# A minibinder for a DUF2493 domain-containing protein

The target is a DUF2493 domain-containing protein from the Terrabacteria group.

Target sequence: MRIAVIGSRNLTVSDLGKYLPDTVTEIVSGGAKGIDLCAKEYALAHNITLKEFLPDYKKYGRSAPLHRNLEIIQYADMVIAFWDGTSHGTKYVIQECKKMQKPLRLFLWKAPDFSNE

Starting binder: QNMTKKEAARLLAQITADHFLDGVPFRVELYPEPAEDPVFLAEFKKTMKKLLGDRYDQWVKDANQ

Folding the sequences together gives this model.
Amino acid sequence: MRIAVIGSRNLTVSDLGKYLPDTVTEIVSGGAKGIDLCAKEYALAHNITLKEFLPDYKKYGRSAPLHRNLEIIQYADMVIAFWDGTSHGTKYVIQECKKMQKPLRLFLWKAPDFSNE
Amino acid sequence: QNMTKKEAARLLAQITADHFLDGVPFRVELYPEPAEDPVFLAEFKKTMKKLLGDRYDQWVKDANQ
């Protein structure tokens, strides 16, 4: 399976492998920092094919990250997203996965002192 | 990030219900801790029942597959 790994830029994941299906043959990412870098490092360390979609600012200007994310969603068989609950880029990915009928596994990032109230 | 456990449960339930009602394969979890928190689970279940109504039992059945 082609597995897209997307997430908020300020997040990292320490054990990405436990969230990947055993059927993974290709990891897909946006080439950014944070979660994208974790995905790249994991793919390289485990000899998994990595496909990076970089934003094309020359073609799309300020909307380049959005278009890049749409290409990722279209290319992947499944999306795994790590979200801080507020980032607009990851929110768009959630919405677009729904529109495209793309399987999505969403992880909402919990602060260490998660308030009860 | 200042989201409460109940607010997170409601947000995840809204997204989960939206995907379920449109027939989209969807799975949601908390990171890094699993969804074993009783306040979170109670609010999530309550919200899912409210959003899905009679469709709630079918959602539970599908999630166990």

All structures and binding outcomes described here are computational predictions, and none comes from an assay.

## The paired strand and its approach

The first variant makes two edits, E29H and Y31P, with no predicted consequence for complex formation. The comparison is with the template, meaning the best design so far, which here is the starting binder.

In the binder's strand, E29 forms a salt bridge with target R105. H29 loses it but keeps the backbone hydrogen bonds to target L106 and L108 and the contact with F107. In the following loop, Y31 touches target V13, Y19, F82, F107 and W109, and its backbone bonds to L108 and K110. P31 simply rests against L108. The binder also shifts, bringing its P34 and F40 against target F114, which may offset the losses. Neither edit is kept.

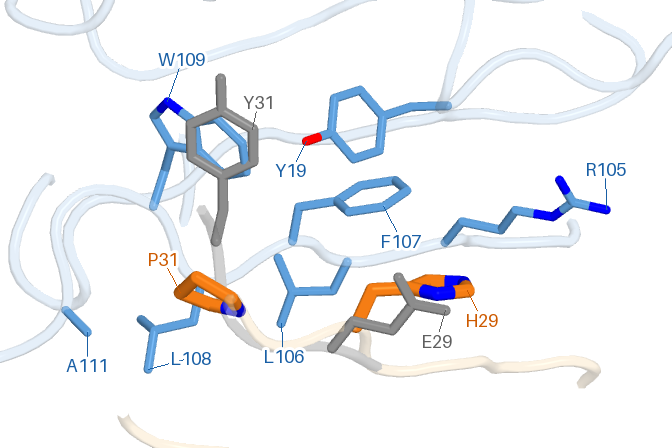
E29H and Y31P near target Y19, R105, F107, L108 and W109, with old side chains in gray, new ones in orange and target residues in blue. Only one of the repeated predictions is pictured each time, with dashes for its possible hydrogen bonds; the description keeps to bonds found in a majority of the models.

With D22A and E29Y, the modelled complex seems more tightly bound, and this variant becomes the template. At the end of the binder's first helix, A22 gives up the aspartate's salt bridge to target K98 but stays against that lysine and adds a backbone hydrogen bond to target Q101. Y29 exchanges the salt bridge to target R105 for packing against it, while retaining the F107 contact and the strand pairing. Binder H19 also gains contact with target I94 and a hydrogen bond to its backbone. The new contacts apparently outweigh the lost charge pairs, though neither edit can be credited alone.

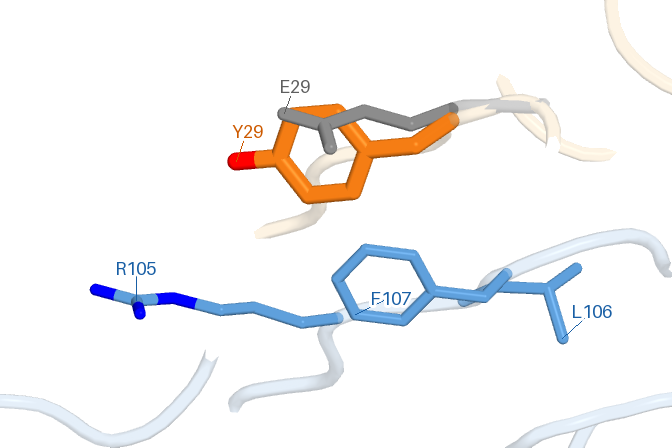
E29Y beside target R105, L106 and F107.

The P25I variant is predicted to bind far less tightly than the template. Binder P25, in the loop leading into the strand, lies against target P103 and makes a backbone hydrogen bond with target L104. With isoleucine there, the binder has no reliable placement on the target. A bulky, branched side chain may fit this junction poorly, and proline stays.

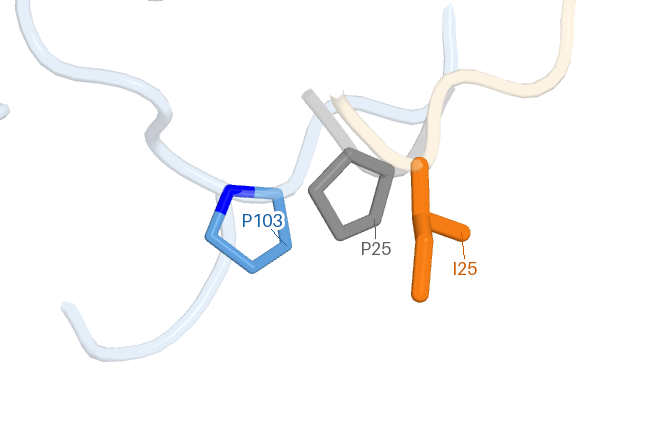
P25I opposite target P103.

Consider H19D together with P25L. The pair badly hurts predicted binding and is dropped. In the template, binder H19 lies against target I94 and K98 and bonds to the I94 backbone, while P25 meets target P103 and L104. The variant yields no trustworthy bound arrangement. Aspartate may be too short to replace the histidine ring, and leucine may crowd the junction, but the two effects cannot be separated.

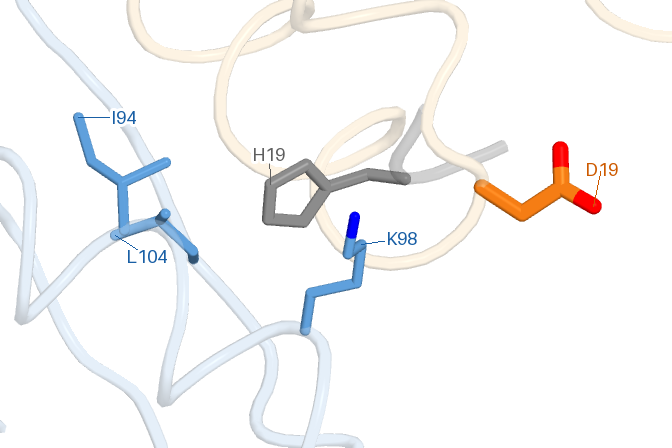
H19D near target I94, K98 and L104, with the variant superposed on the template's pose.

## Side chains along the strand and its flanks

The edits R27E and V28L bring a predicted gain in complex formation, and both enter the template. Binder R27 contributes only backbone hydrogen bonds, to target L104 and L106. E27 preserves these, lies against target R105 and forms a salt bridge with it. L28 touches target L106 as valine does. Elsewhere, binder I15 loses contact with target L106, and binder Y31 with target V13 and Y19. Replacing a positive charge with a negative one beside R105 is a plausible source of the gain, although the larger side chain at 28 may share in it.

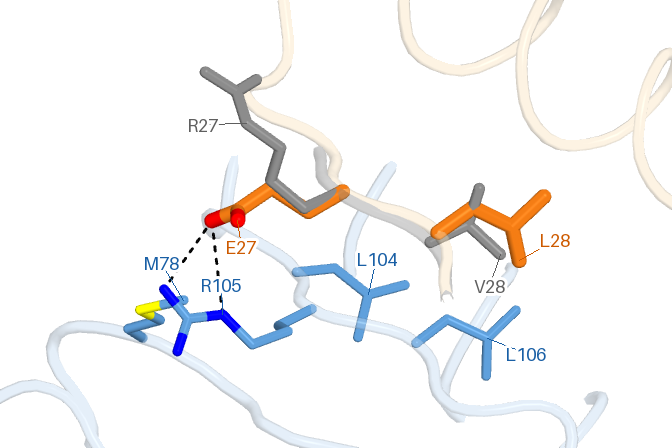
R27E and V28L with target M78, L104, R105 and L106.

With Y31H and F40Q, the computed complex seems much more loosely bound, so the template stands. H31 retains the tyrosine's contact with target W109 and its backbone bonds to L108 and K110, but loses the one to A111. In the binder's third helix, F40 leans on target F114, whereas Q40 finds no lasting partner. Removing that aromatic contact could be costly, but neither edit is tested alone.

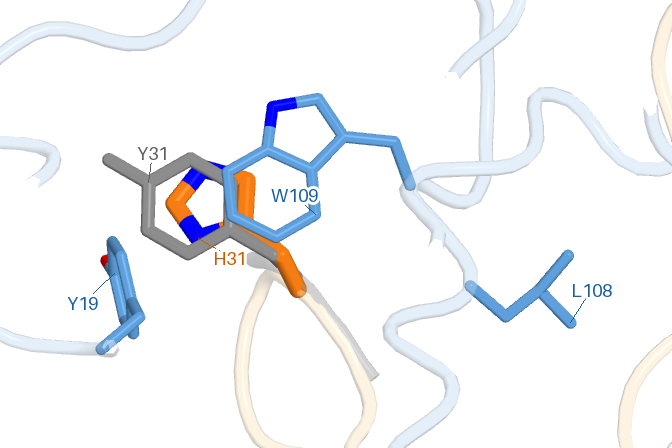
Y31H near target Y19, L108 and W109.

The P25S variant is expected to bind about as tightly as the template and is not carried forward. Serine reproduces both the packing against target P103 and the backbone bond to L104, and binder K5 picks up a contact with target S115. The proline ring therefore seems dispensable. Set beside isoleucine, serine suggests that compactness is what matters here.

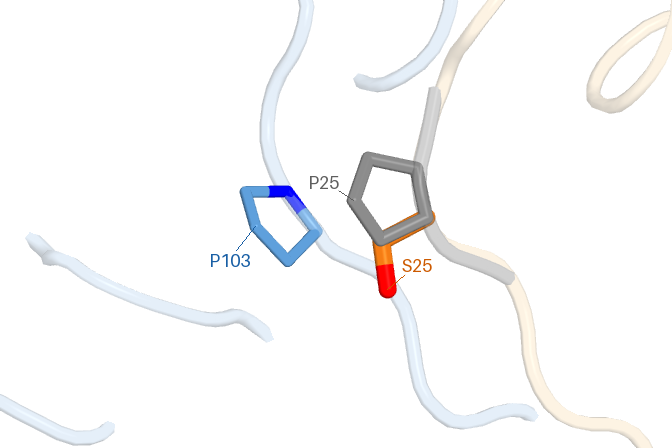
P25S opposite target P103.

Take F26E next. It severely weakens predicted binding and is set aside. F26 projects from the binder's strand onto target L104 and L106, and with glutamate in its place the binder cannot be positioned with confidence. The likely reason is that two leucines offer a carboxylate nothing in return for the water it must shed.

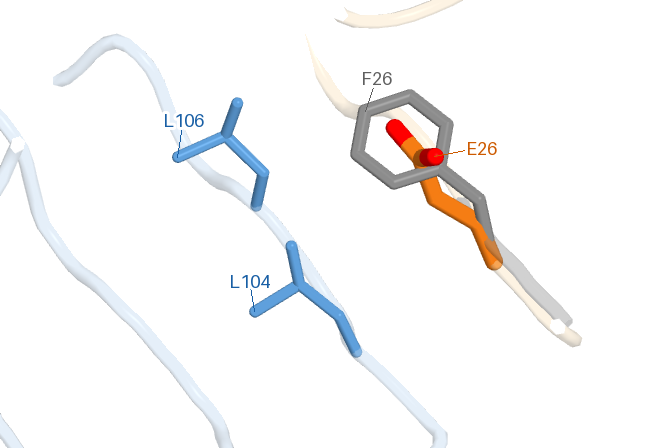
F26E beside target L104 and L106.

## The face of the first helix

For K5I combined with P25V, the computed consequence is a loss in complex formation, and neither edit is retained. Early in the binder's first helix, K5 touches target F114 and E117 and donates hydrogen bonds to their backbones. I5 keeps only the packing against F114. V25 preserves proline's contacts with target P103 and L104, and binder Y31 regains target Y19. The loss may reflect the missing lysine hydrogen bonds, a poorer fit of branched valine at 25, or both.

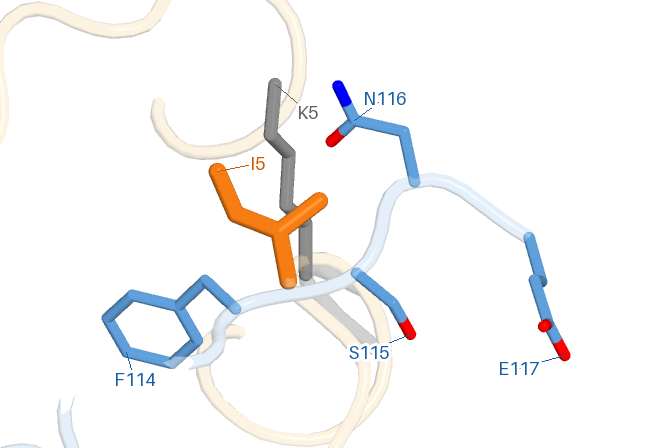
K5I alongside target F114, S115, N116 and E117.

With L12W, the modelled complex seems far more loosely bound. Binder L12 reaches from the first helix to target L108, while the tryptophan variant settles into no dependable binding geometry. The indole is probably too large for the space between helix and target. The template keeps leucine.

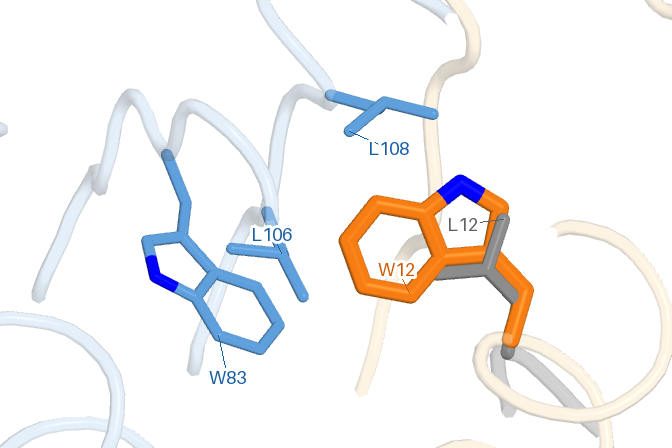
L12W near target W83, L106 and L108.

The A22W variant is predicted to bind less tightly than the template and is discarded. Like alanine, W22 touches target K98 and makes a backbone hydrogen bond to Q101, and it also reaches target K99. Binder D18 gains contact with K98, but binder H19 no longer packs against target I94. The large ring may disturb the seating of the helix, trading a hydrophobic contact for less useful ones with flexible lysines.

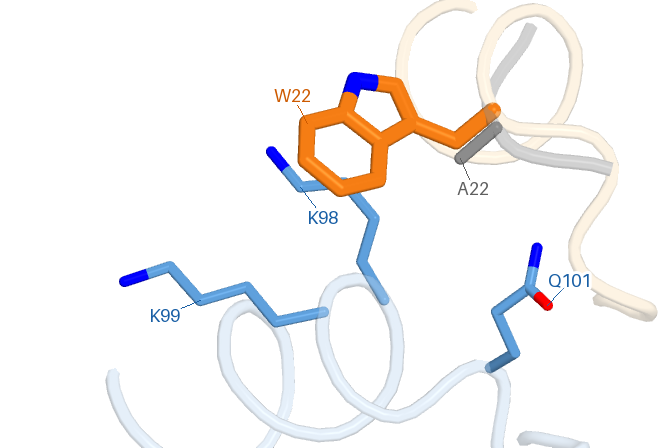
A22W beside target K98, K99 and Q101.

## Around the target's C-terminal strand and tail

Now consider P34L, in the binder's second helix. It greatly helps predicted binding and joins the template. P34 rests on target F114, whereas L34 only grazes target L108. Binder Y31 gains packing against target L108 and K110 but loses its backbone bond to L108, and binder L12 also loses contact with that leucine. These contacts do not explain so large a gain. Removing proline may let this part of the binder adopt a more suitable conformation.

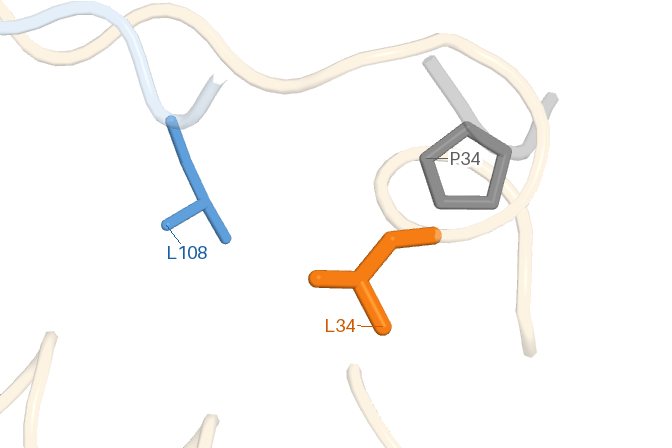
P34L near target L108, with the earlier binder superposed on the variant's pose.

The predicted consequence of A8F for complex formation is a gain, and the edit is kept. A8, in the binder's first helix, has no persistent contact with the target. F8 reaches target G85, L108, P112 and F114, apparently filling a largely nonpolar recess that a methyl group leaves open. Binder N2 also gains contact with target D113 and hydrogen bonds to D113 and S115, while binder L11 parts from target W83. The contrast with positions 12 and 22 suggests that aromatic bulk pays only where there is room to receive it.

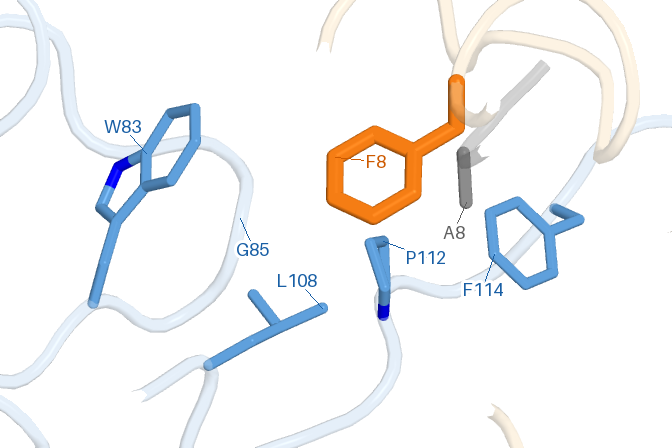
A8F among target W83, G85, L108, P112 and F114.

With E27Q and Y31M, the modelled complex seems just as tightly bound, and the template is unchanged. Q27 keeps the strand pairing and the packing against target R105, with a hydrogen bond replacing the salt bridge. M31 retains the backbone bond to target L108 that Y31 makes in this template and adds contacts with target W109, K110 and A111. Binder T4 gains a backbone hydrogen bond to target S115, and binder L34 settles against L108. Either a neutral polar partner is enough for R105, or the added contacts compensate for the lost charge.

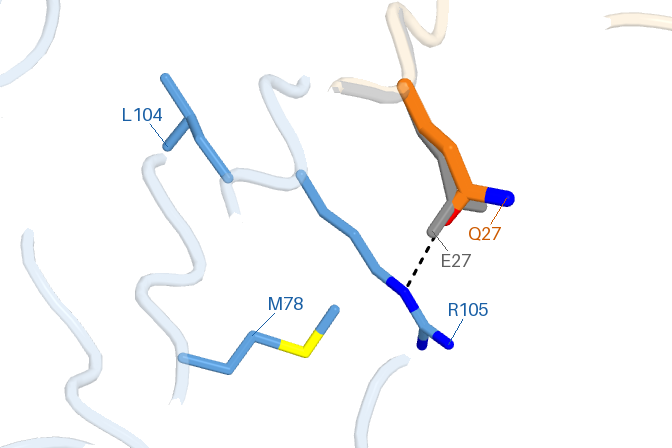
E27Q with target M78, L104 and R105.

The Y31P variant is predicted to bind more tightly than the template and replaces it. Proline, which has no backbone NH, gives up the hydrogen bond to target L108 and instead lies against L108 and K110. Binder E33 and L34 both gain contact with target A111, while binder L30 loses L108. The rigid ring may steer the second helix toward the target's tail. The same edit makes no predicted difference when paired with E29H in the starting binder, so its value seems to depend on the surrounding sequence.

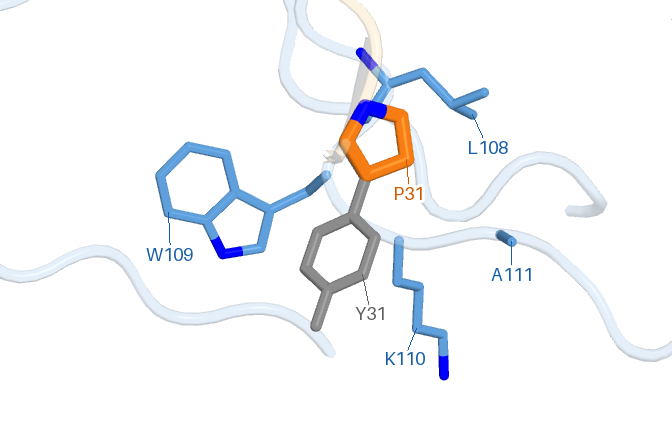
Y31P beside target L108, W109, K110 and A111.

Turn to E33M, in the binder's second helix. It leaves predicted binding essentially unchanged and is not adopted. Glutamate and methionine both rest against target A111, which suggests that this contact is indifferent to charge.

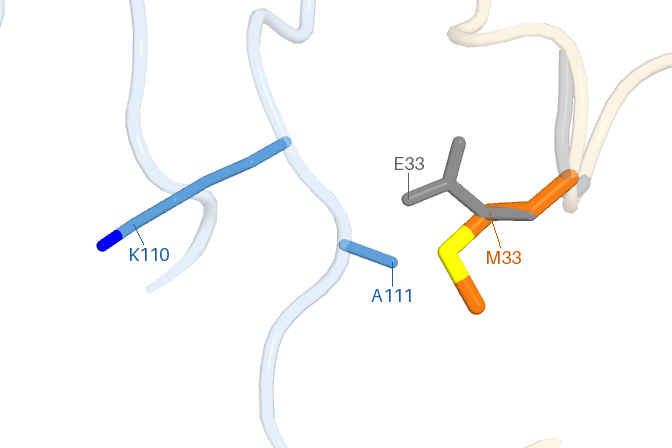
E33M near target K110 and A111.

## The interface as a whole

The best design overall carries A8F, D22A, R27E, V28L, E29Y, Y31P and P34L. It is predicted to bind far better than the starting binder, and its interface is modelled with confidence.

Final binder: QNMTKKEFARLLAQITADHFLAGVPFELYLPPELAEDPVFLAEFKKTMKKLLGDRYDQWVKDANQ

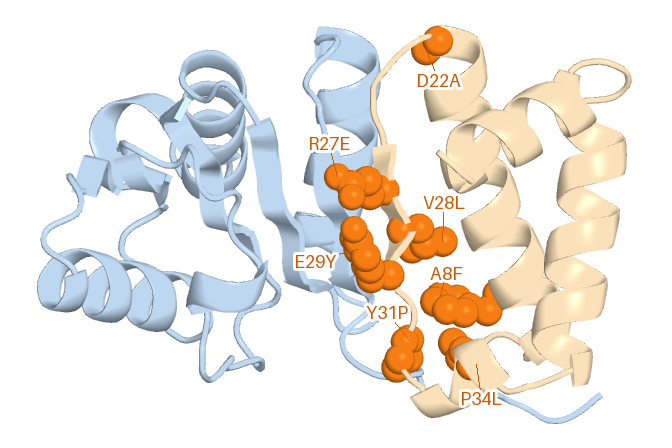
The whole final complex, with the target in pale blue, the binder in pale orange and side chains that differ from the start as orange spheres.

The predictions favor a binder whose residues 25 to 29 pair, backbone to backbone, with target L104, L106 and L108. Along this stretch they favor compact proline or serine at 25, and phenylalanine at 26 over the target's leucines. Glutamate at 27, or possibly glutamine, complements target R105. Leucine at 28 and tyrosine at 29 supply packing, though each is supported only as part of a double edit.

On the binder's first helix, the favored residues are phenylalanine at 8, for the recess beside target P112 and F114, a moderately sized leucine at 12 and a small alanine at 22. The best design also retains K5 against target F114, I15 against target W83 and I94, and H19 against target I94 and K98. Beyond the strand, the predictions strongly favor leucine over proline at 34 and, in that setting, proline at 31, while 33 accepts glutamate or methionine.

They argue against a bulky branched residue at 25, a negative charge at 26, and tryptophan at 12 or 22. Double edits that replace binder K5, H19 or F40 also weaken predicted binding, so these residues are best preserved, even though their individual contributions remain uncertain.